Reviewing a minibinder against N-(5'-phosphoribosyl)anthranilate isomerase

A glutamate stands out at this site on N-(5'-phosphoribosyl)anthranilate isomerase, an enzyme of tryptophan biosynthesis. It belongs to a loop that also carries a tryptophan, a glutamine and an arginine, and several parts of a 66-residue helical minibinder gather around it. All structures and binding outcomes here come from computation, and none from experiment.

Target sequence: MRIRVKICGITRLEDAMAAVQHGADAIGFILWPQSERYISPEEAGRIVKCLPPFVRAVGVYVNPDKSWVEETSATAGLDLLQFHGDESADFCSRFHLPYIKAVRVRDGLDLLQYAQHYAGARGLLLDAYTAGIPGGTGHVFDWKLIPAELPLPWILSGGLHPGNITDAIGQTHLSAIDVSSGVEVAKGIKDVNKISAFMQRVRSCEDVRSS

Starting binder: VSPSLAPLNKPTPEESAEEEGLTDYEKLQAKKARMKRRGATEEEIEEDERIFNRYYERHGYYPFHI

Predicted complex (target, then binder):
């Protein structure tokens, strides 16, 4: 089964085109102005107009106003919304576009209850990022804690890069991946060689997977 | 939402490299200093910090990965 890949945090046309040329299924744009990877909706729209058919344009938001989502998604020409804050299921369902909901993954998380709560989502994005701060657990997230089956499709995100993606695919039944910093040279600037290596490893893993 | 602050937030590749390995608190101080150097007002810097601190209060870390 084909594993779907989103390259997120795109701020430049050449990086979007490199991602697509190497087989990315989706491009992510951070429409949260506080992000160091922010791109304006107008600039994102210029990139979106250059994408070939069937590539998804995904907007990423953190606790946005409703009007911000409506205005920026229209301007950029987005296909899918990603809500990465504390947005309620009710809020996320108020738009004409489909959405995915990011969930912070940690010990004790009840992913089945989250999937039931966000049943209107196209999927859950499991953010496995672990900060090295005192409030962080100090643990490397154990991908084996992700259930084999959820009532929603799910996307693995957080800390992925060419060096660990084969292990992540081998330890889980993921059908979709999100990567940002793991294929960058700097925040919001992608490295085409890392994109190529990442995608090549993903496609190699598909050949040996059982469904 | 303050879209006018977004260009003031983005580190250069050199700044990104310098900030690698910093704690989240140190990364926040670096972000504030960068905004100030690029002409942000104290009010703009404080608002940006309040937003980052609210995220921290809810999630237990600053959202530098987003």
């Amino acid at each position: 089964m084909r594993i779907r890949v989103k390259i997120c945090g795109i701020t430049r046309l050449e990086d979007a085109m490199a991602a697509v040329q190497h087989g990315a299924d989706a491009i992510g744009f951070i429409l949260w102005p506080q992000s160091e990877r922010y791109i304006s909706p107008e600039e994102a729209g210029r990139i979106v107009k250059c994408l070939p058919p069937f590539v998804r344009a995904v907007g990423v938001y953190v606790n946005p106003d409703k009007s911000w989502v409506e205005e920026t998604s229209a301007t950029a020409g987005l296909d899918l919304l990603q809500f990465h804050g504390d947005e309620s299921a009710d809020f996320c369902s108020r738009f004409h576009l489909p959405y995915i909901k990011a969930v912070r993954v940690r010990d004790g998380l009840d992913l089945l209850q989250y999937a039931q709560h966000y049943a209107g989502a196209r999927g859950l994005l499991l953010d496995a990022y672990t900060a090295g701060i005192p409030g962080g657990t100090g643990h490397v997230f154990d991908w084996k804690l992700i259930p084999a089956e959820l009532p929603l499709p799910w996307i693995l995100s957080g800390g992925l890069h060419p060096g660990n993606i084969t292990d992540a695919i081998g330890q889980t039944h993921l059908s979709a991946i999100d990567v940002s910093s793991g294929v960058e040279v700097a925040k919001g600037i992608k490295d085409v060689n890392k994109i190529s290596a990442f995608m090549q490893r993903v496609r190699s893993c598909e050949d040996v997977r059982s469904s | 939402v303050s879209p006018s602050l977004a260009p003031l937030n983005k580190p250069t590749p050199e700044e990104s490299a310098e900030e690698e390995g910093l704690t989240d608190y140190e990364k926040l101080q670096a972000k504030k200093a960068r905004m100030k150097r690029r002409g942000a007002t104290e009010e703009e810097i404080e608002e940006d910090e309040r937003i980052f601190n609210r995220y921290y209060e809810r999630h237990g870390y600053y959202p530098f990965h987003i």

That glutamate is the target's Glu36, in the loop from Trp32 to Tyr38. Other target loops contribute Val62, His84, Asp86, Tyr129, Ala131, Ala186 and Lys187, while Arg104 and Asp127 lie on strands and Trp68 on a helix. Each step mutates the best design so far and is compared with it.

The first step is Gly60Gln, in the binder's C-terminal loop, where the glycine has no lasting contact with the target. Predicted grip stays about as it was. The glutamine finds no partner either, and the binder's Val1 comes off the target's Pro33. The glycine is retained.

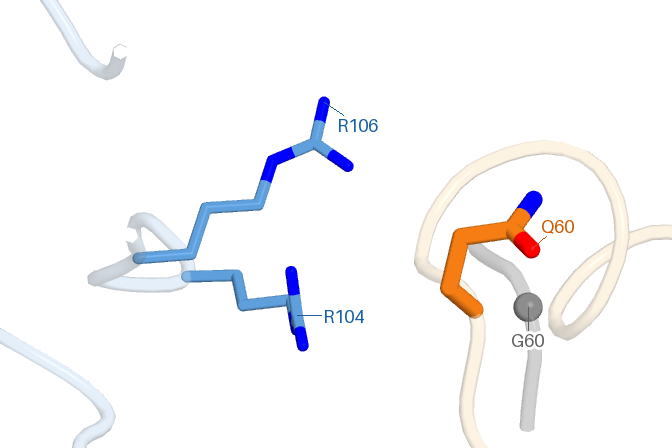
Gly60Gln near the target's Arg104 and Arg106, with the old side chain in gray, the new one in orange and target residues in blue. Only one of the repeated predictions is pictured each time, with dashes for its possible hydrogen bonds; the discussion ignores those that don't recur across predictions.

Ser16Ala changes a serine in the binder's second helix that rests against the target's Ala186. The variant is predicted to bind worse and is dropped. Alanine makes no steady contact, which suggests that the hydroxyl helps hold this helix against the target loop.

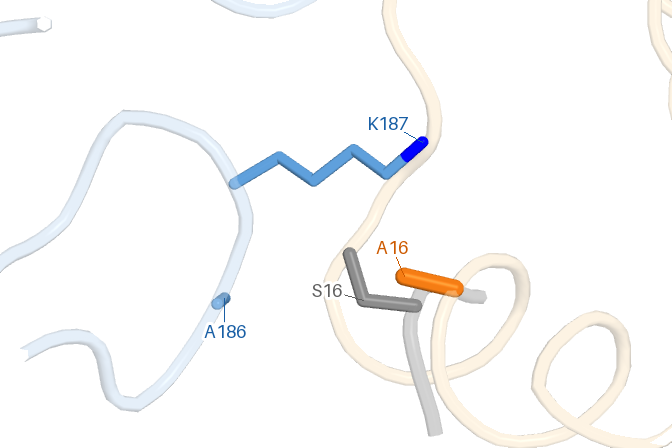
Ser16Ala beside the target's Ala186 and Lys187.

Val1Ala shortens the binder's first residue, which lies against the target's Pro33. Computed binding is comparable, and the valine stays. Alanine gives up the proline contact, so that contact appears to be worth little.

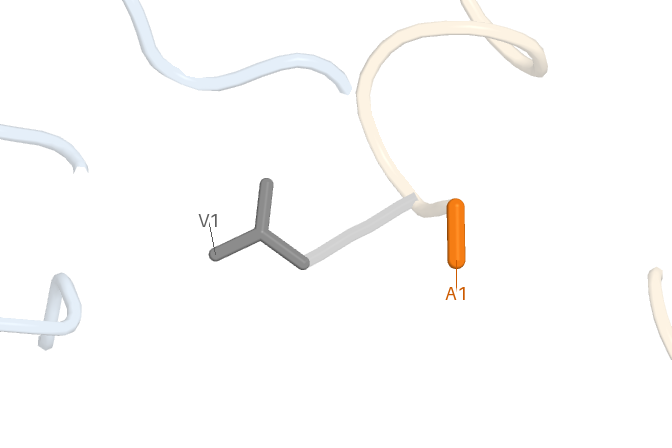
Val1Ala, with the old binder laid onto the new pose and no target residue close enough to draw.

Tyr55Trp replaces a tyrosine in the binder's fourth helix that packs against the target's Val62. The mutation strengthens predicted binding, and this becomes the best design so far. Tryptophan keeps the same partner, and its broader ring probably covers the nonpolar valine more fully. The gain comes even though the binder's His59 loses its hydrogen bond to the target's Asp86.

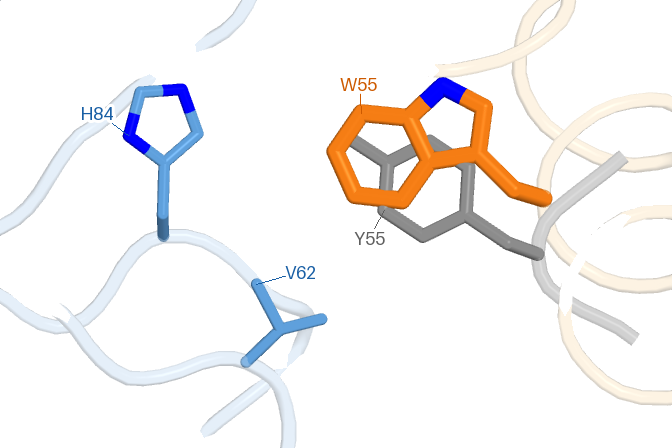
Tyr55Trp with the target's Val62 and His84.

Ser2Asn alters an N-terminal residue of the binder that only grazes the target's Pro33. The modelled grip is essentially unchanged. Asparagine is just as loosely placed, and it is not adopted at this step.

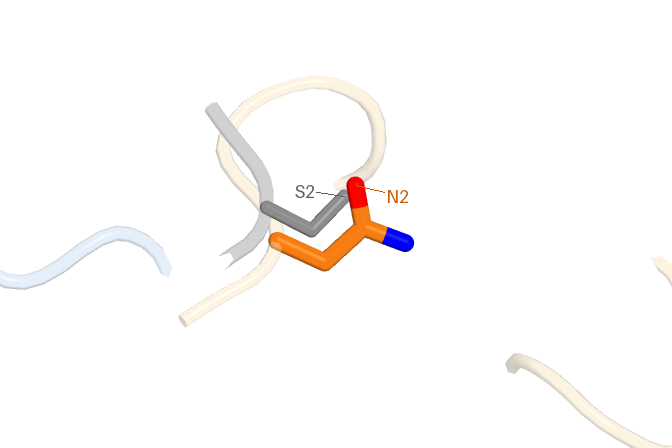
Ser2Asn, with no target residue near enough to be drawn.

The next step is Lys10Leu/Pro13Lys/Tyr61Phe/Phe64Met. On the target, the old lysine hydrogen-bonds to Thr11, the proline meets Ala186, and the tyrosine lies against Arg104, Tyr129 and Ala131. The phenylalanine packs on Glu36 and makes a backbone hydrogen bond to Arg37. This variant is expected to bind worse and is set aside.

Leu10 only brushes the target's Glu36 and Lys187, Lys13 moves to its Val185, and Phe61 keeps the tyrosine's partners. Met64 holds the backbone bond but leaves Glu36. The lost hydrogen bond and ring packing are plausible costs, though no single mutation can be blamed.

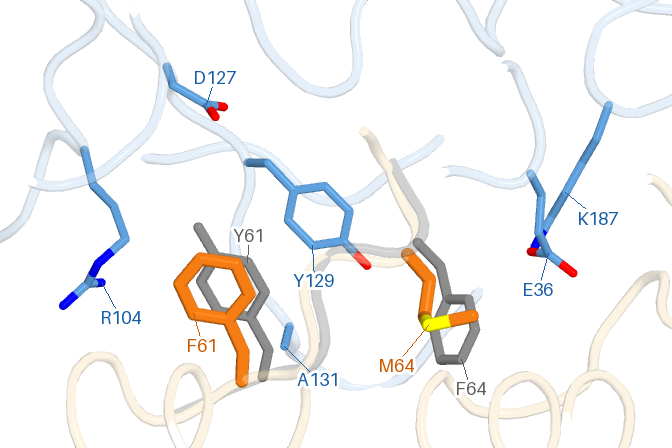
Tyr61Phe and Phe64Met among the target's Glu36, Arg104, Asp127, Tyr129, Ala131 and Lys187.

Asp24Glu lengthens an acid in the binder's third helix that scarcely reaches the target's Ala131. The two designs compare evenly in the prediction, so the aspartate remains. Glutamate does settle against Ala131, but the binder's His65 loses its backbone hydrogen bond to the target's Arg37, and the effects may cancel.

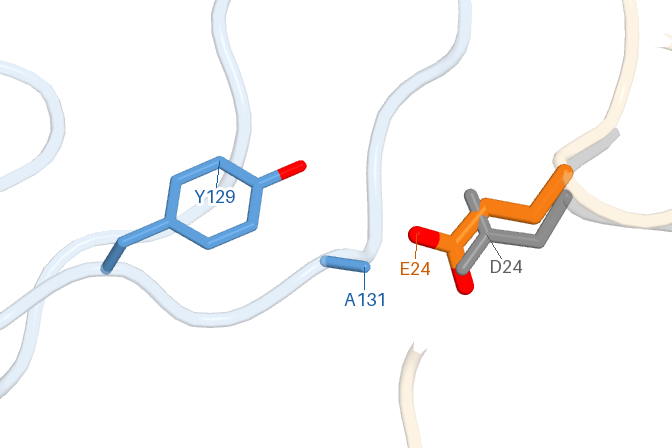
Asp24Glu near the target's Tyr129 and Ala131.

Leu22Arg puts a charge in a binder loop, at a leucine in faint contact with the target's Pro134. It weakens predicted binding and is not kept. Arginine has no regular partner on the target, and the loss of so marginal a contact does not readily explain the result.

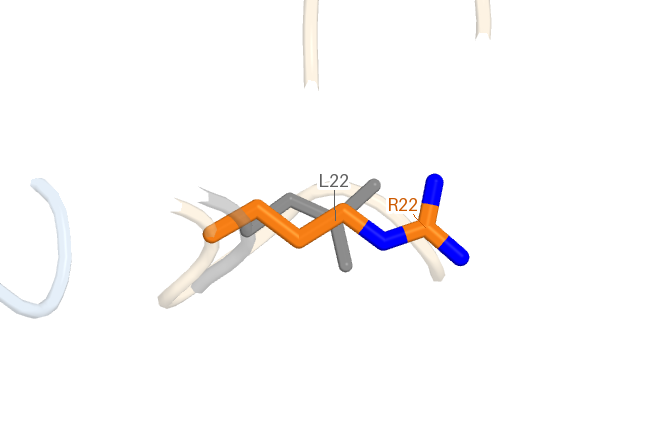
Leu22Arg, with no target residue within drawing range.

Glu19Trp/Lys31Tyr/Arg34Asn/Arg58Gln removes charges from the binder. The glutamate sits close to the like charge of the target's Glu36, and the lysine hydrogen-bonds to the backbone of the target's Gln34. The binder's Arg34 and Arg58 form salt bridges with Glu36 and Asp86, respectively. The predicted grip loosens greatly, and the set is discarded.

Trp19 reaches the target's Lys187, and Tyr31 keeps the backbone bond while packing on Glu36, but Asn34 and Gln58 hardly meet the acids. The pose shifts, and the binder's first helix loses its hold on the target's Pro33 and Tyr38. Neutral amides cannot replace the charge pairing, a likely cause that this combined step cannot isolate.

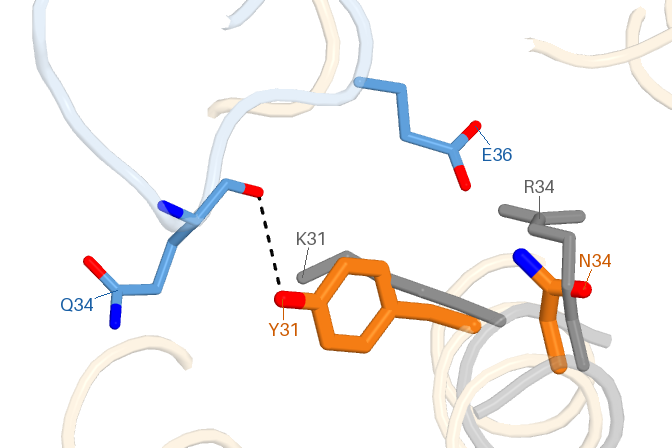
Lys31Tyr and Arg34Asn facing the target's Gln34 and Glu36.

Pro11Ser changes a binder loop proline that packs against the target's Glu36 and Lys187. The variant binds worse in the model, so the proline stays. Serine only skims these residues and Ala186, and the binder's Phe64 also comes away from Glu36. The rigid ring probably both fills this space and steadies the loop.

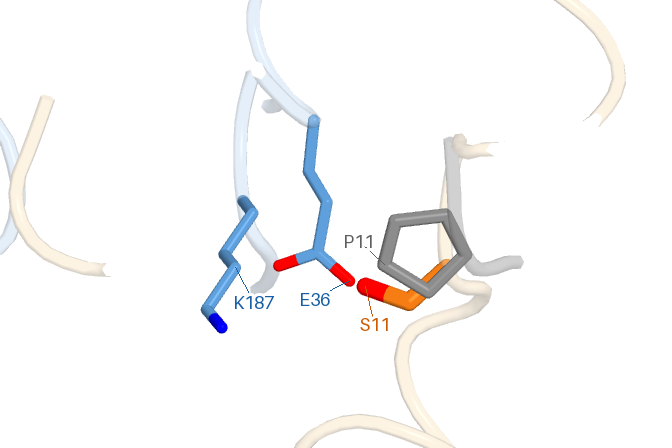
Pro11Ser with the target's Glu36 and Lys187.

Pro3Asn replaces a proline in the binder's first helix that leans on the target's Trp68. Computed binding is comparable, and the mutation is left out. Asparagine keeps that contact and adds a hydrogen bond to the target's Tyr38, while the binder's Thr23 reaches Pro134. The binder's His65 loses its backbone bond to Arg37, perhaps offsetting these gains.

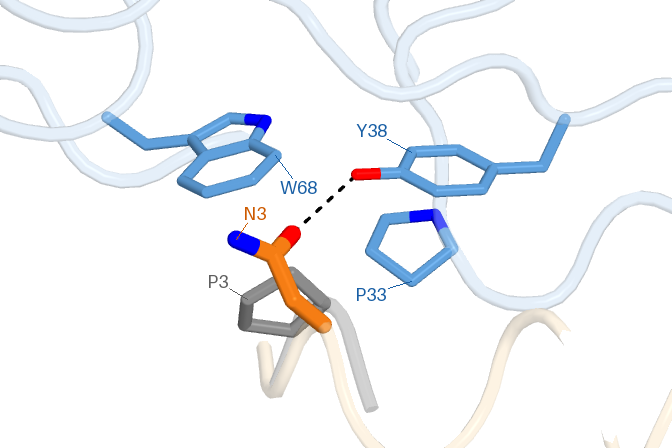
Pro3Asn among the target's Pro33, Tyr38 and Trp68.

In Pro11Leu/Lys31Met/Ile51Arg/Arg58Met, the outgoing proline packs on the target's Glu36 and Lys187, and the lysine bonds to the backbone of its Gln34. The isoleucine lies against its Trp32 and Gln34, and the arginine pairs with its Asp86. The combination weakens predicted binding by a wide margin and is dropped.

Leu11 keeps only Glu36, Met31 has no steady partner, Arg51 just grazes Gln34, and Met58 touches Asp86 without a salt bridge. The binder's Lys27 also ends up near the like charge of the target's Lys187. The damage may well be cumulative, with polar bonds and nonpolar packing lost together.

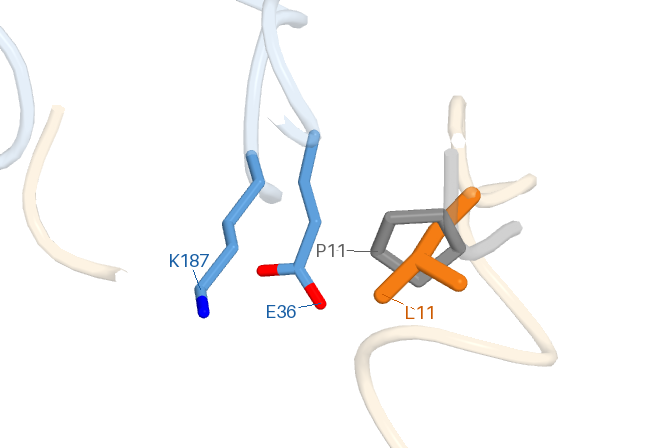
Pro11Leu beside the target's Glu36 and Lys187.

Pro11Glu/Glu19Lys/Asp48Leu/Trp55Phe changes the same proline and the binder glutamate near the target's Glu36. It also replaces an aspartate at the fringe of the target's Gln34 and the tryptophan on its Val62. The modelled grip is looser, and none of these is carried forward.

Glu11 and Lys19 make no lasting contact, Leu48 packs on Gln34, and Phe55 stays on Val62. The pose moves, again detaching the first helix from the target's Pro33 and Tyr38. Losing the proline and shrinking the aromatic ring both fit earlier results, but their shares are unknown.

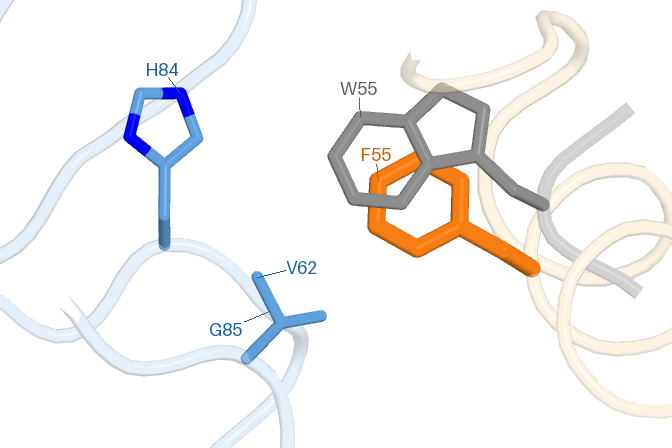
Trp55Phe with the target's Val62, His84 and Gly85.

His65Phe alters a residue in the binder's tail that hydrogen-bonds to the target's Asp127, packs on its Tyr129 and makes a backbone bond to its Arg37. The variant is predicted to bind worse, and the histidine stays. Phenylalanine preserves the packing and backbone bond but has no donor on its ring for Asp127, which is the likely cost. The binder's Tyr61 also slips off the target's Tyr129.

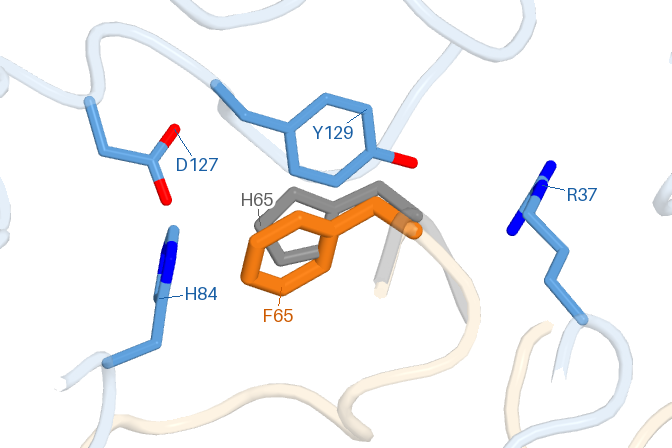
His65Phe among the target's Arg37, His84, Asp127 and Tyr129.

The next combination is Leu5Ile/Ser16Asp/Lys31Arg/Tyr61Glu. The leucine lightly touches the target's Pro33 and Gln34, and the serine, resting on Ala186, now also hydrogen-bonds to the backbone of Lys187. The lysine bonds to the Gln34 backbone, and the tyrosine lies against Arg104, Tyr129 and Ala131. Computed binding compares favorably, making this the best design so far.

Ile5 packs on the target's Gln34. Asp16 and Arg31 keep the old contacts and add salt bridges to the target's Lys187 and Glu36, respectively. Glu61 pairs with the target's Arg104, hydrogen-bonds to the Ala131 backbone and packs along Tyr129 to Ala131. The binder's Lys10 trades the target's Thr11 for Glu36, and its Glu19 no longer crowds that acid. Better charge matching is the likely explanation, although the credit belongs to the set as a whole.

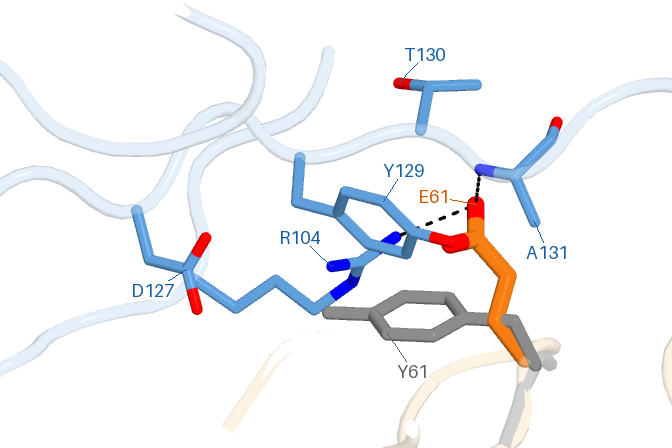
Tyr61Glu with the target's Arg104, Asp127, Tyr129, Thr130 and Ala131.

Val1Met returns to the binder's terminal valine on the target's Pro33. It leaves predicted binding about where it was and is not kept. Methionine lies against the target's Gln34 instead, while the binder's Ile66 loses touch with Val62. Like alanine here, it suggests a tolerant position.

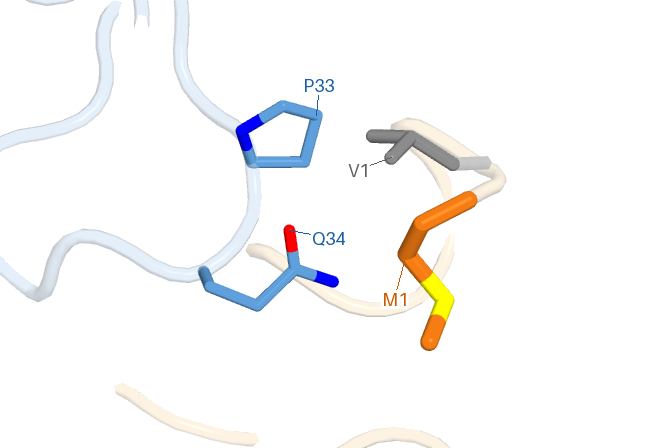
Val1Met near the target's Pro33 and Gln34.

Asn9Met replaces an asparagine in the binder's first helix that hydrogen-bonds to the backbone of the target's Pro33. The expected grip holds level, and the asparagine remains. Methionine packs against the target's Gln34 and Glu36, and the binder's Glu61 gains a salt bridge to Arg106. These contacts may make up for the lost bond.

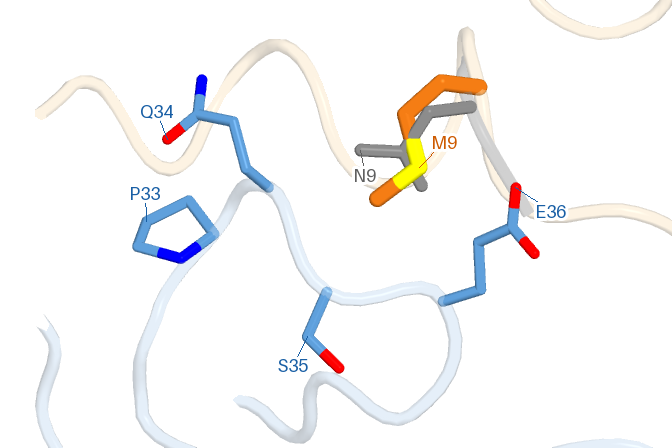
Asn9Met along the target's Pro33, Gln34, Ser35 and Glu36.

Ser2Asn is tried again on the updated binder, where the serine still only grazes the target's Pro33. This time the variant is predicted to bind better, and it is kept. Asparagine itself gains no contact, but the binder's Val1 now reaches the target's Trp68. A small rearrangement of the terminus could be responsible, though the same mutation was neutral earlier and the cause is uncertain.

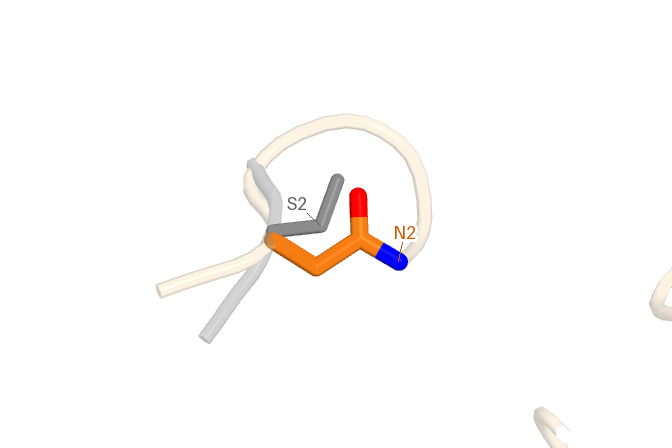
Ser2Asn on the updated binder, with no target residue close enough to show.

The best design overall is therefore Ser2Asn/Leu5Ile/Ser16Asp/Lys31Arg/Tyr55Trp/Tyr61Glu. It is predicted to bind far better than the start, with a confidently modelled interface.

Final binder: VNPSIAPLNKPTPEEDAEEEGLTDYEKLQARKARMKRRGATEEEIEEDERIFNRWYERHGEYPFHI

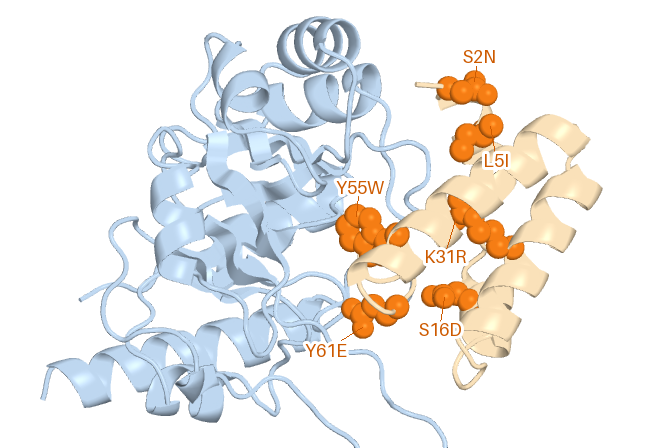
The whole final complex, with the target in pale blue, the binder in pale orange and the side chains that differ from the start as orange spheres.

The predictions favor a binder that combines close packing with matched charges. The clearest evidence, from single mutations, supports tryptophan at binder position 55 over the target's Val62, proline at 11 against Glu36, and histidine at 65 bonding to Asp127. Position 16 appears to need a polar side chain beside the target's Ala186 and Lys187. The aspartate there keeps its backbone hydrogen bond in the final model, though not its salt bridge.

Evidence from combined mutations favors arginines at binder positions 31 and 34 facing the target's Glu36, arginine at 58 facing Asp86, and glutamate at 61 facing Arg104. The binder's Ile51 and Phe52 cover the target's Gln34, while its tail, Phe64 to Ile66, makes backbone hydrogen bonds to the target's Ser35 and Arg37. Phe52 and Ile66 were never varied, so their importance is untested. Binder positions 1, 3, 9, 24 and 60 tolerate the substitutions tried.

The predictions argue against replacing Pro11, stripping the polar group from position 16 or 65, putting arginine at 22, or making sets of mutations that neutralize the arginines facing the target's acids. An added contact is not enough on its own, since several came with losses elsewhere and no improvement in predicted binding.